Interviewer: The target is an Asp23/Gls24 family envelope stress response protein from the Terrabacteria group.

Its sequence: MSLRTSNKYGKISITDDAVAMVCSQVASECYGVVELVSRRLSDNLNRVWGKAQYGKGIKIATVDNLMFIEVFVILKHGVNIEAVKESIKECIIYTAQTFTGMRVKHCNVNVVGIRV

The starting minibinder: EPGFFVQVIERAQSGNIAELRRYVREVLERLARRIYRAQLRAIRANGVSPAEPHRFARRRFFRVARAFLRLVSRNSGNGRDALEDALEAFVRQ

Here is the predicted structure of the unmutated complex.
């Protein structure tokens, strides 16, 4: 997916990776989140980002101007899972809409594990 | 109507660095406060109160903003240094 537009200076293009990276960073900062489950890229050639895990644990699909987002997290043991999931969802929706100008049609938070 | 990504790129392309810095600061501050409020509800549901709520929100959002800065700098050399300075100043306040 790419967000594409143009102006008097030329064409502007924002990649799916950019949106996923922003959403991944926000999710990783949410209360109760220990880790996002990534599709681990085996290479670490992220020279610009250092050890950043941007895009990790986020899947985004775009149809027209509507976004569909799946989030995969491991949560800390003992948290109120429902409250944490709703908080993550709210943060991701607001962030994605703010950064792209597109509407989020669906956002799911999948808890794939619990850690101490 | 256009999102933050497009607006930042357009301002950087125009060369109006002061306007770019102001716009970035205003949007990121608003976003950080909104994210903090959502977080606060989850924190309170778990019986915890953060001691420094504003510092908590700014520090966490700084990492997001740095990720975006790196993505934007790929598309434009203009204004990259000024944008990075504005983000650093935002965190250090």
């Amino acid at each position: 997916m790419s967000l594409r537009t143009s102006n008097k200076y030329g064409k502007i293009s924002i990649t799916d990776d950019a949106v996923a990276m922003v959403c991944s960073q926000v999710a990783s900062e949410c209360y109760g989140v220990v880790e996002l489950v990534s599709r681990r890229l085996s290479d670490n050639l992220n020279r610009v980002w250092g050890k950043a895990q941007y895009g990790k644990g986020i899947k985004i699909a775009t149809v027209d101007n509507l976004m569909f987002i799946e989030v995969f997290v491991i949560l800390k043991h003992g948290v109120n899972i429902e409250a944490v999931k709703e908080s993550i969802k709210e943060c991701i929706i607001y962030t994605a809409q703010t950064f792209t100008g597109m509407r989020v049609k669906h956002c799911n938070v999948n808890v794939v594990g619990i850690r101490v | 109507e256009p999102g933050f990504f497009v607006q930042v790129i357009e301002r950087a392309q125009s060369g109006n660095i002061a306007e770019l810095r102001r716009y970035v600061r205003e949007v990121l501050e608003r976003l950080a406060r909104r994210i903090y409020r959502a977080q606060l509800r989850a924190i309170r549901a778990n019986g915890v109160s953060p001691a420094e709520p504003h510092r908590f929100a700014r520090r966490r959002f700084f990492r997001v903003a740095r990720a975006f800065l790196r993505l934007v700098s790929r598309n434009s050399g203009n204004g990259r240094d000024a944008l990075e300075d504005a983000l650093e100043a935002f965190v250090r306040q």

Designer: Every structure and binding outcome here is a computed prediction, with no assay behind it.

Interviewer: Do the binder mutations L28I, R34A, R63A and R70K bring about stronger binding than the starting design?

Designer: No, predicted binding is about level, so the start remains the template, our best design so far. On the binder's third helix, A63 gives up the arginine's salt bridge to target E29, while on the second, A34 still meets target Y94. Positions 28 and 70 had only marginal contact. That salt bridge appears dispensable here, perhaps because binder R60 also pairs with E29.

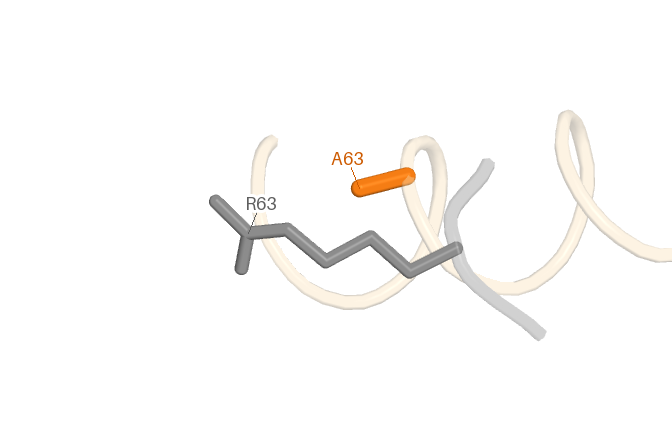
R63A, with the old binder laid onto the new pose, the old side chain gray and the new orange; target residues, blue in these close-ups, are too distant to be drawn. These views use one predicted model apiece and draw its polar contacts as dashes; the description keeps to bonds found in a majority of the models.

Interviewer: What's the binding outcome of F5L, Q13R, A38V and L71A?

Designer: A predicted improvement, and this mutant becomes the template. V38, on the second helix, trades a backbone hydrogen bond to target S87 for side-chain contact with S87, E90 and C91. L5, on the first, leaves the target patch around A18 and V22 for L3, keeping its contact and backbone hydrogen bond with F99. A71 sits against target A18 and F99, while R13 loses the glutamine's hydrogen bond to target N7. Smaller side chains at 5 and 71 may let the helices settle differently, but no mutation can be credited alone.

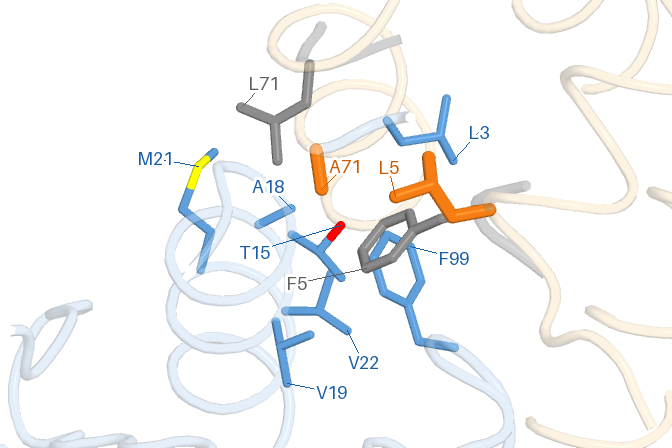
F5L and L71A beside target L3, A18, M21, V22 and F99.

Interviewer: Does the binder bind the target better with I9V and L31T?

Designer: No, about the same in the model, and the template stays. Binder position 9 switches from target L3 to I12. On the second helix, T31 keeps target Y94 but lets go of T95. Both sites seem to tolerate a smaller residue.

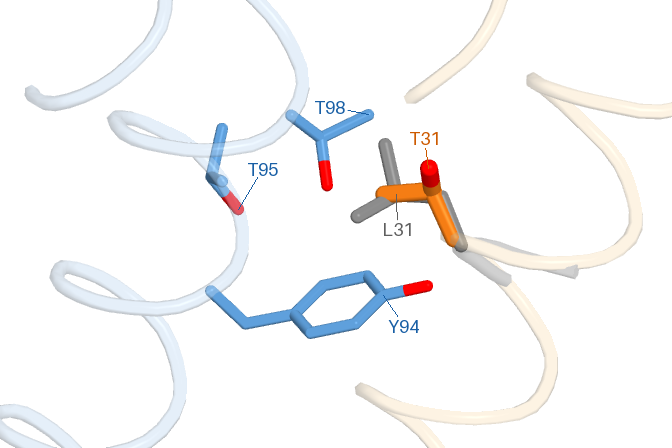
L31T near target Y94, T95 and T98.

Interviewer: If F4I, L31I, A71P and N75P were adopted, would they be worth keeping?

Designer: No, predicted binding declines sharply. I4, on the first helix, retains the backbone hydrogen bonds to target T98 and F99, and I31 exchanges target T95 for F99. P71 loses target F99, and P75, in a loop, loses target I14. Proline lacks the amide hydrogen a helix needs, so P71 may distort the third helix, which would fit binder F68 and V72 losing contacts too.

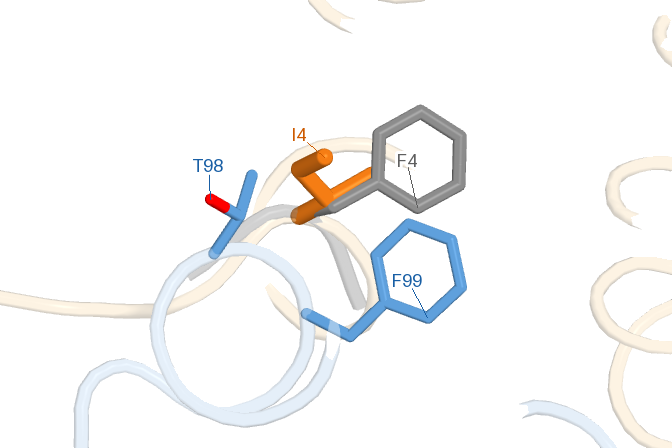
F4I beside target T98 and F99.

Interviewer: Do Q39M and A71F leave the template's affinity intact?

Designer: No, predicted affinity drops. Methionine at 39, on the second helix, stays against target C30 but cannot replace the glutamine's hydrogen bond to the backbone of target Y31. The bulky F71 reaches target D17, A18 and M21 but no longer F99. Either the missing bond or crowding could be responsible.

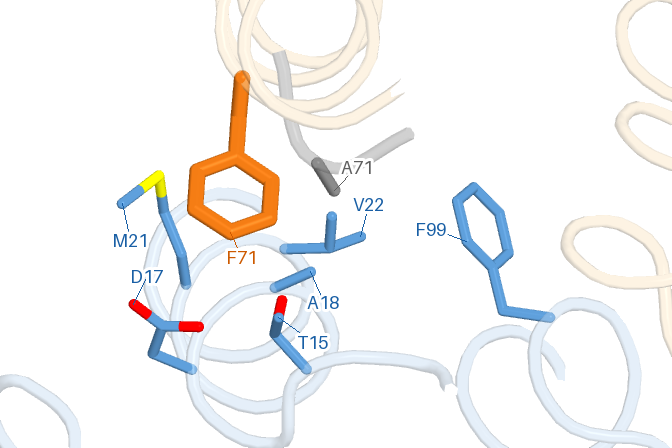
A71F among target T15, D17, A18, M21, V22 and F99.

Interviewer: Can the F4I, R30M mutant out-bind the template?

Designer: No, it is predicted to fall short. I4 keeps its backbone hydrogen bonds, but its side chain rests on target T98 instead of F99. Binder position 30 is peripheral before and after, and binder F68 loses target V22 and T95. Removing the ring at 4 is a plausible cause, though R30M comes with it.

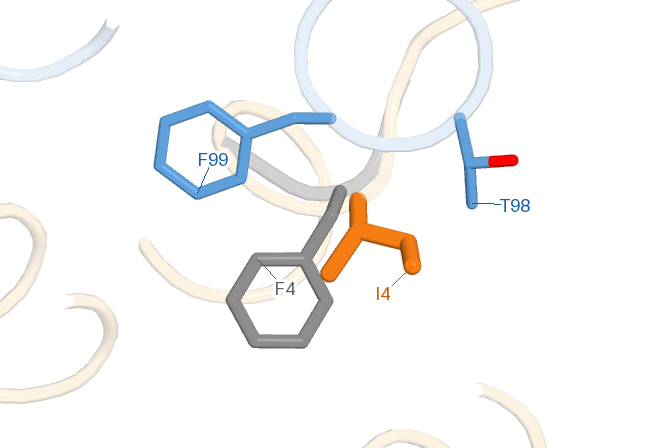
F4I next to target T98 and F99.

Interviewer: Do I35V and R70Q bring about stronger binding?

Designer: No, computed binding matches the template, which is retained. The shorter V35, on the second helix, holds target C91 but no longer reaches V26, apparently at little cost. Position 70 only grazes target M21 with either side chain.

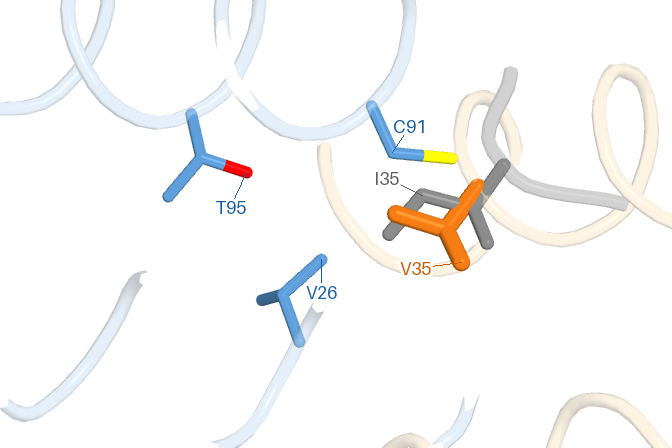
I35V with target V26, C91 and T95.

Interviewer: What's the binding outcome of L5Y, I43S, A71E and R74Y?

Designer: A predicted reduction, with a shifted pose. Y5 keeps its backbone bond to target F99, but its side chain moves from L3 and F99 to I14. S43 nearly loses the isoleucine's contact with target Y31, E71 withdraws from target A18 and F99, and Y74 leaves target M21. Polar groups probably suit these largely nonpolar surfaces poorly.

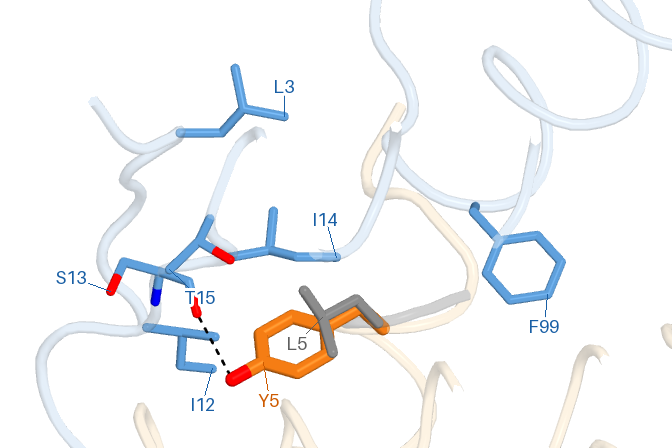
L5Y near target L3, I12, I14 and F99.

Interviewer: Does the binder bind better with L5R, V6I, R60I and V72P?

Designer: No, worse by prediction, and the pose moves. R5 forms a salt bridge with target D16 but gives up target L3 and F99, backbone bond included. I6 remains marginal. I60 touches target E29 without the former salt bridge, and P72, another proline in the third helix, loses target F99. The new charge pair seems poor compensation for the loosened hold on F99.

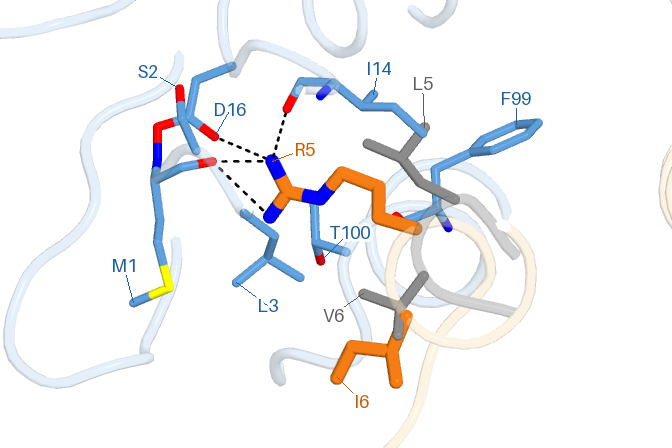
L5R and V6I with target L3, I14, D16 and F99.

Interviewer: Would G3Q, R30I, A42F and R60K be worth keeping?

Designer: No, modelled binding declines greatly. Positions 3 and 30 stay at the fringe, and K60 preserves the salt bridge to target E29 while adding a hydrogen bond to its backbone. F42, on the second helix, presses on target A83 and S87, which alanine only brushed. The pose shifts, and binder N46 loses target V79. The ring may be too large there, though the contacts alone don't explain so big a loss.

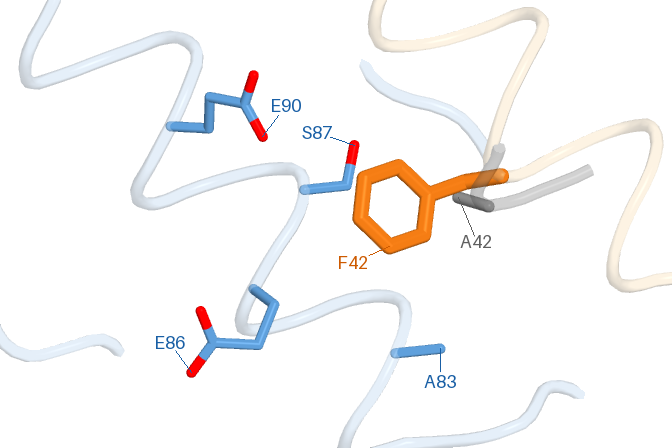
A42F facing target A83, E86, S87 and E90.

Interviewer: Do A42V and R60F leave affinity intact?

Designer: Predicted affinity actually increases, making this the new template. V42 nestles against target Y31, A83, V84 and S87, suggesting that valine fills a space where phenylalanine fits badly. F60 exchanges the salt bridge for contact with target V26 and E29, while binder R59 and R63 supply charge partners for E29. The pose adjusts, and binder I9 gains target R4 and I12. The two mutations' shares can't be separated.

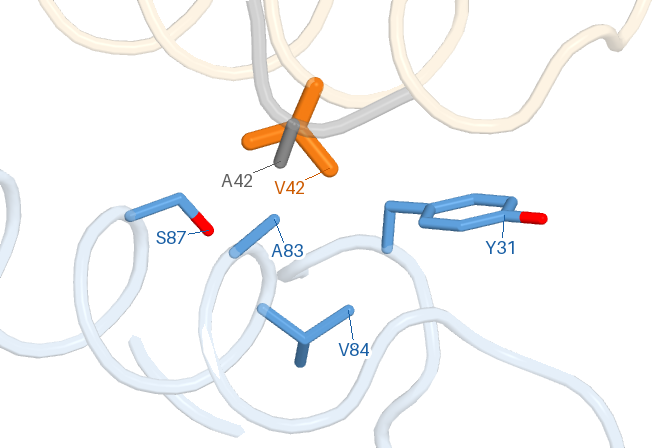
A42V among target Y31, A83, V84 and S87.

Interviewer: Can the E1G, V38R mutant out-bind this template?

Designer: No, the prediction is a tie, so neither mutation is kept. R38 retains valine's contacts with target S87, E90 and C91 and adds a salt bridge to E90, while position 1 stays at the edge. Exposed charge pairs compete with water and often add little, and the first helix also loses some contacts.

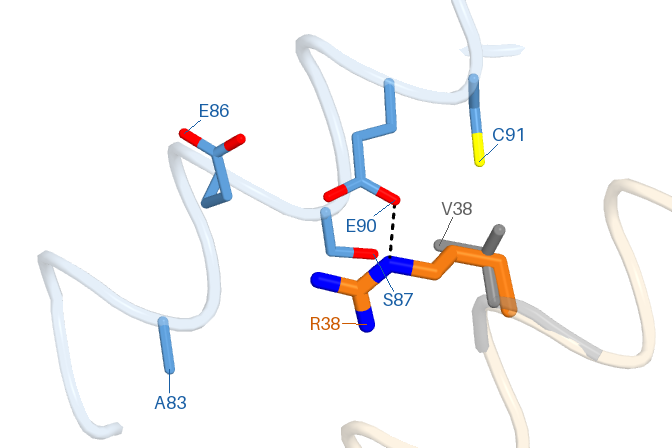
V38R beside target S87, E90 and C91.

Interviewer: Do N46S and R74K bring about stronger binding?

Designer: No, expected binding matches the unchanged template. S46, late in the second helix, loses the hydrogen bond to the backbone of target N80 and most contact with target Y31. Position 74 has no stable partner either way. The asparagine's bond therefore looks optional.

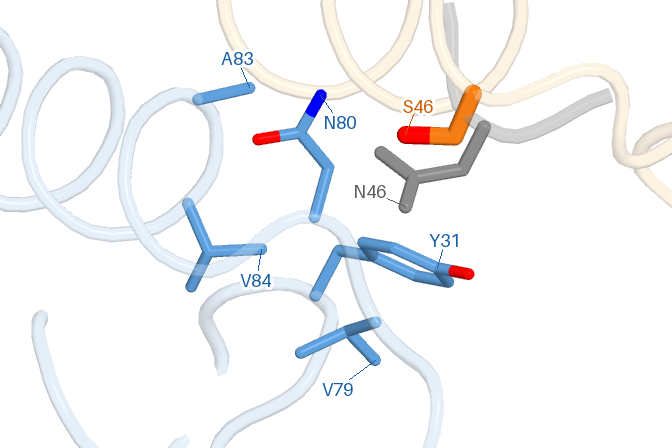
N46S near target Y31, V79 and N80.

Interviewer: What's the binding outcome of L31A and R41Q?

Designer: No meaningful predicted shift, so the template stands. A31 gives up target T95 and most of Y94, and Q41 loses the salt bridge to target E90. The binder repositions, with its F68 gaining target V22 and T95, which may offset those losses.

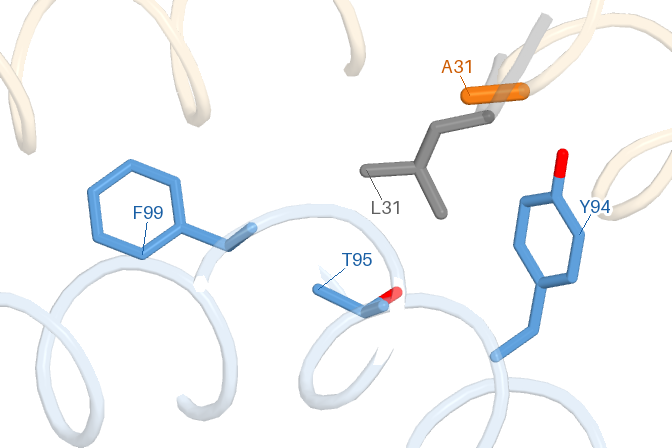
L31A with target Y94, T95 and F99.

Interviewer: Does the binder bind better with F4Q, R34K, N46D and F68H?

Designer: No, far worse in the prediction. Q4 loses the ring's contact with target F99 and the backbone bond to T98, and neighboring binder L5 loses target L3 and I14. Yet K34 adds a salt bridge to target E90, D46 hydrogen bonds to target Y31, and H68 meets F99. I suspect the loosened first helix, although burying a polar histidine could also cost something.

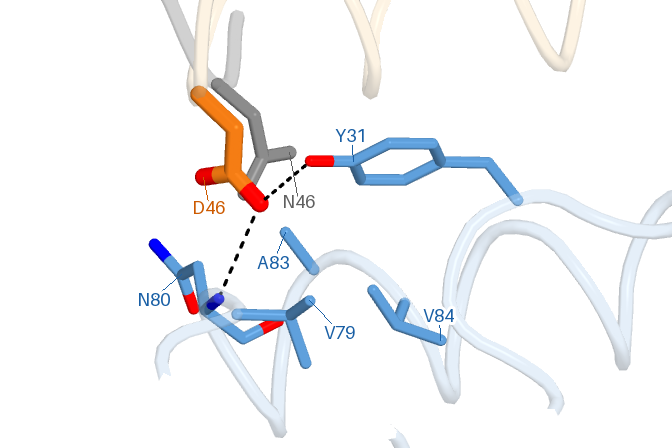
N46D beside target Y31, V79 and N80.

Interviewer: If F4Y, A12E, R13I and R30Y were adopted, would they be worth keeping?

Designer: No, predicted binding falls steeply. Y4 has no lasting hold on target T98 or F99, E12 loses the backbone hydrogen bond to target N7, and I13 loses target R4 and T5. Y30 stays peripheral. The pose shifts and much of the first helix's contact disappears, which probably explains the fall, whichever mutation triggers it.

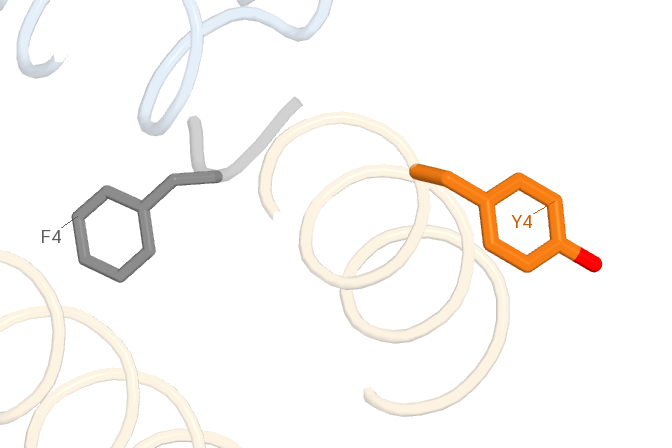
F4Y, with the old binder laid onto the new pose and no target residue near enough to draw.

Interviewer: Do I9F and R13Y leave affinity intact?

Designer: No, computed affinity drops. Binder I9 touches target L3, R4, T5, I12 and I14, whereas F9 keeps only I12. Y13 moves to target Y9, abandoning the arginine's hydrogen bond to the backbone of target R4. The rings may be too bulky for the first helix to lie closely along the target's N-terminal strands.

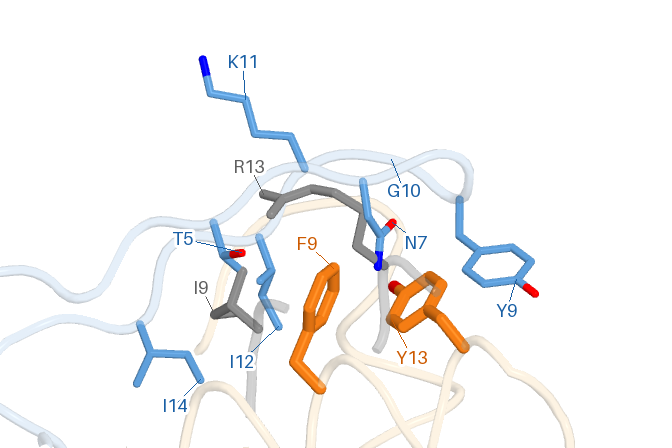
I9F and R13Y near target T5, N7, Y9, I12 and I14.

Interviewer: Can the F4W, R34K, R59A, R63K mutant out-bind the template?

Designer: No, it is predicted to fall far short. W4 keeps the backbone bonds to target T98 and F99 and lies against both. K34 adds a salt bridge to target E90, K63 keeps one to target E29, and A59 loses its own. The pose shifts, and binder L5 and I9 lose target L3. The larger ring might displace the first helix, but these contacts don't settle the cause.

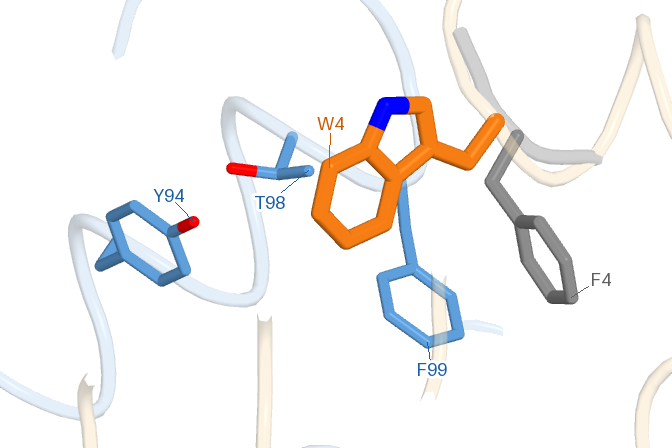
F4W, with the old binder laid onto the new pose, beside target Y94, T98 and F99.

Interviewer: Which design comes out best overall?

Designer: The one carrying F5L, Q13R, A38V, A42V, R60F and L71A. It is predicted to bind better than the start, with a confidently modelled interface.

Its sequence: EPGFLVQVIERARSGNIAELRRYVREVLERLARRIYRVQLRVIRANGVSPAEPHRFARRFFFRVARAFLRAVSRNSGNGRDALEDALEAFVRQ

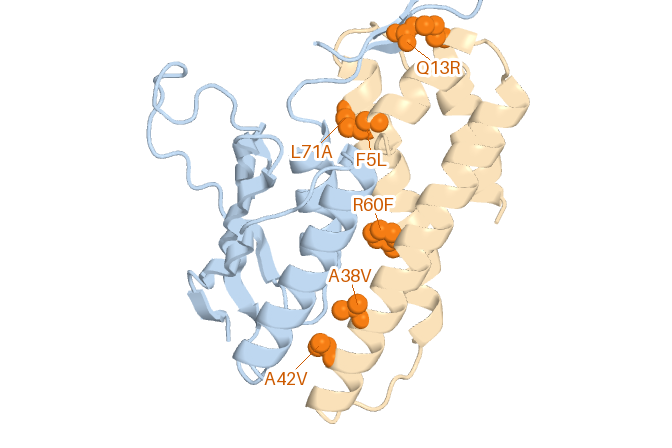
The whole final complex, with the target pale blue, the binder pale orange and side chains that differ from the start as orange spheres.

Interviewer: What does this target want from a binder?

Designer: The predictions favor closely fitted nonpolar contacts from three helices. On the first, they favor F4 and L5 against target F99, supported by backbone hydrogen bonds, with I9 and R13 along the target's N-terminal strands. Every mutant replacing F4 does worse, though always with other mutations present.

On the second helix, they favor valine at 42 between target Y31 and S87, valine or arginine at 38, I43 against target Y31, and Q39 bonding to that residue's backbone. On the third, they favor F60 over target V26, arginines near target E29, and a small alanine at 71 beside target A18. Binder positions 31, 35, 41 and 46 tolerate smaller side chains.

They disfavor mutants with prolines in the third helix, large rings at 9, 42 or 71, or charges at 5 or 71. Adding a salt bridge to target E90 brings no evident predicted gain, so fit appears to matter more than extra charge pairs.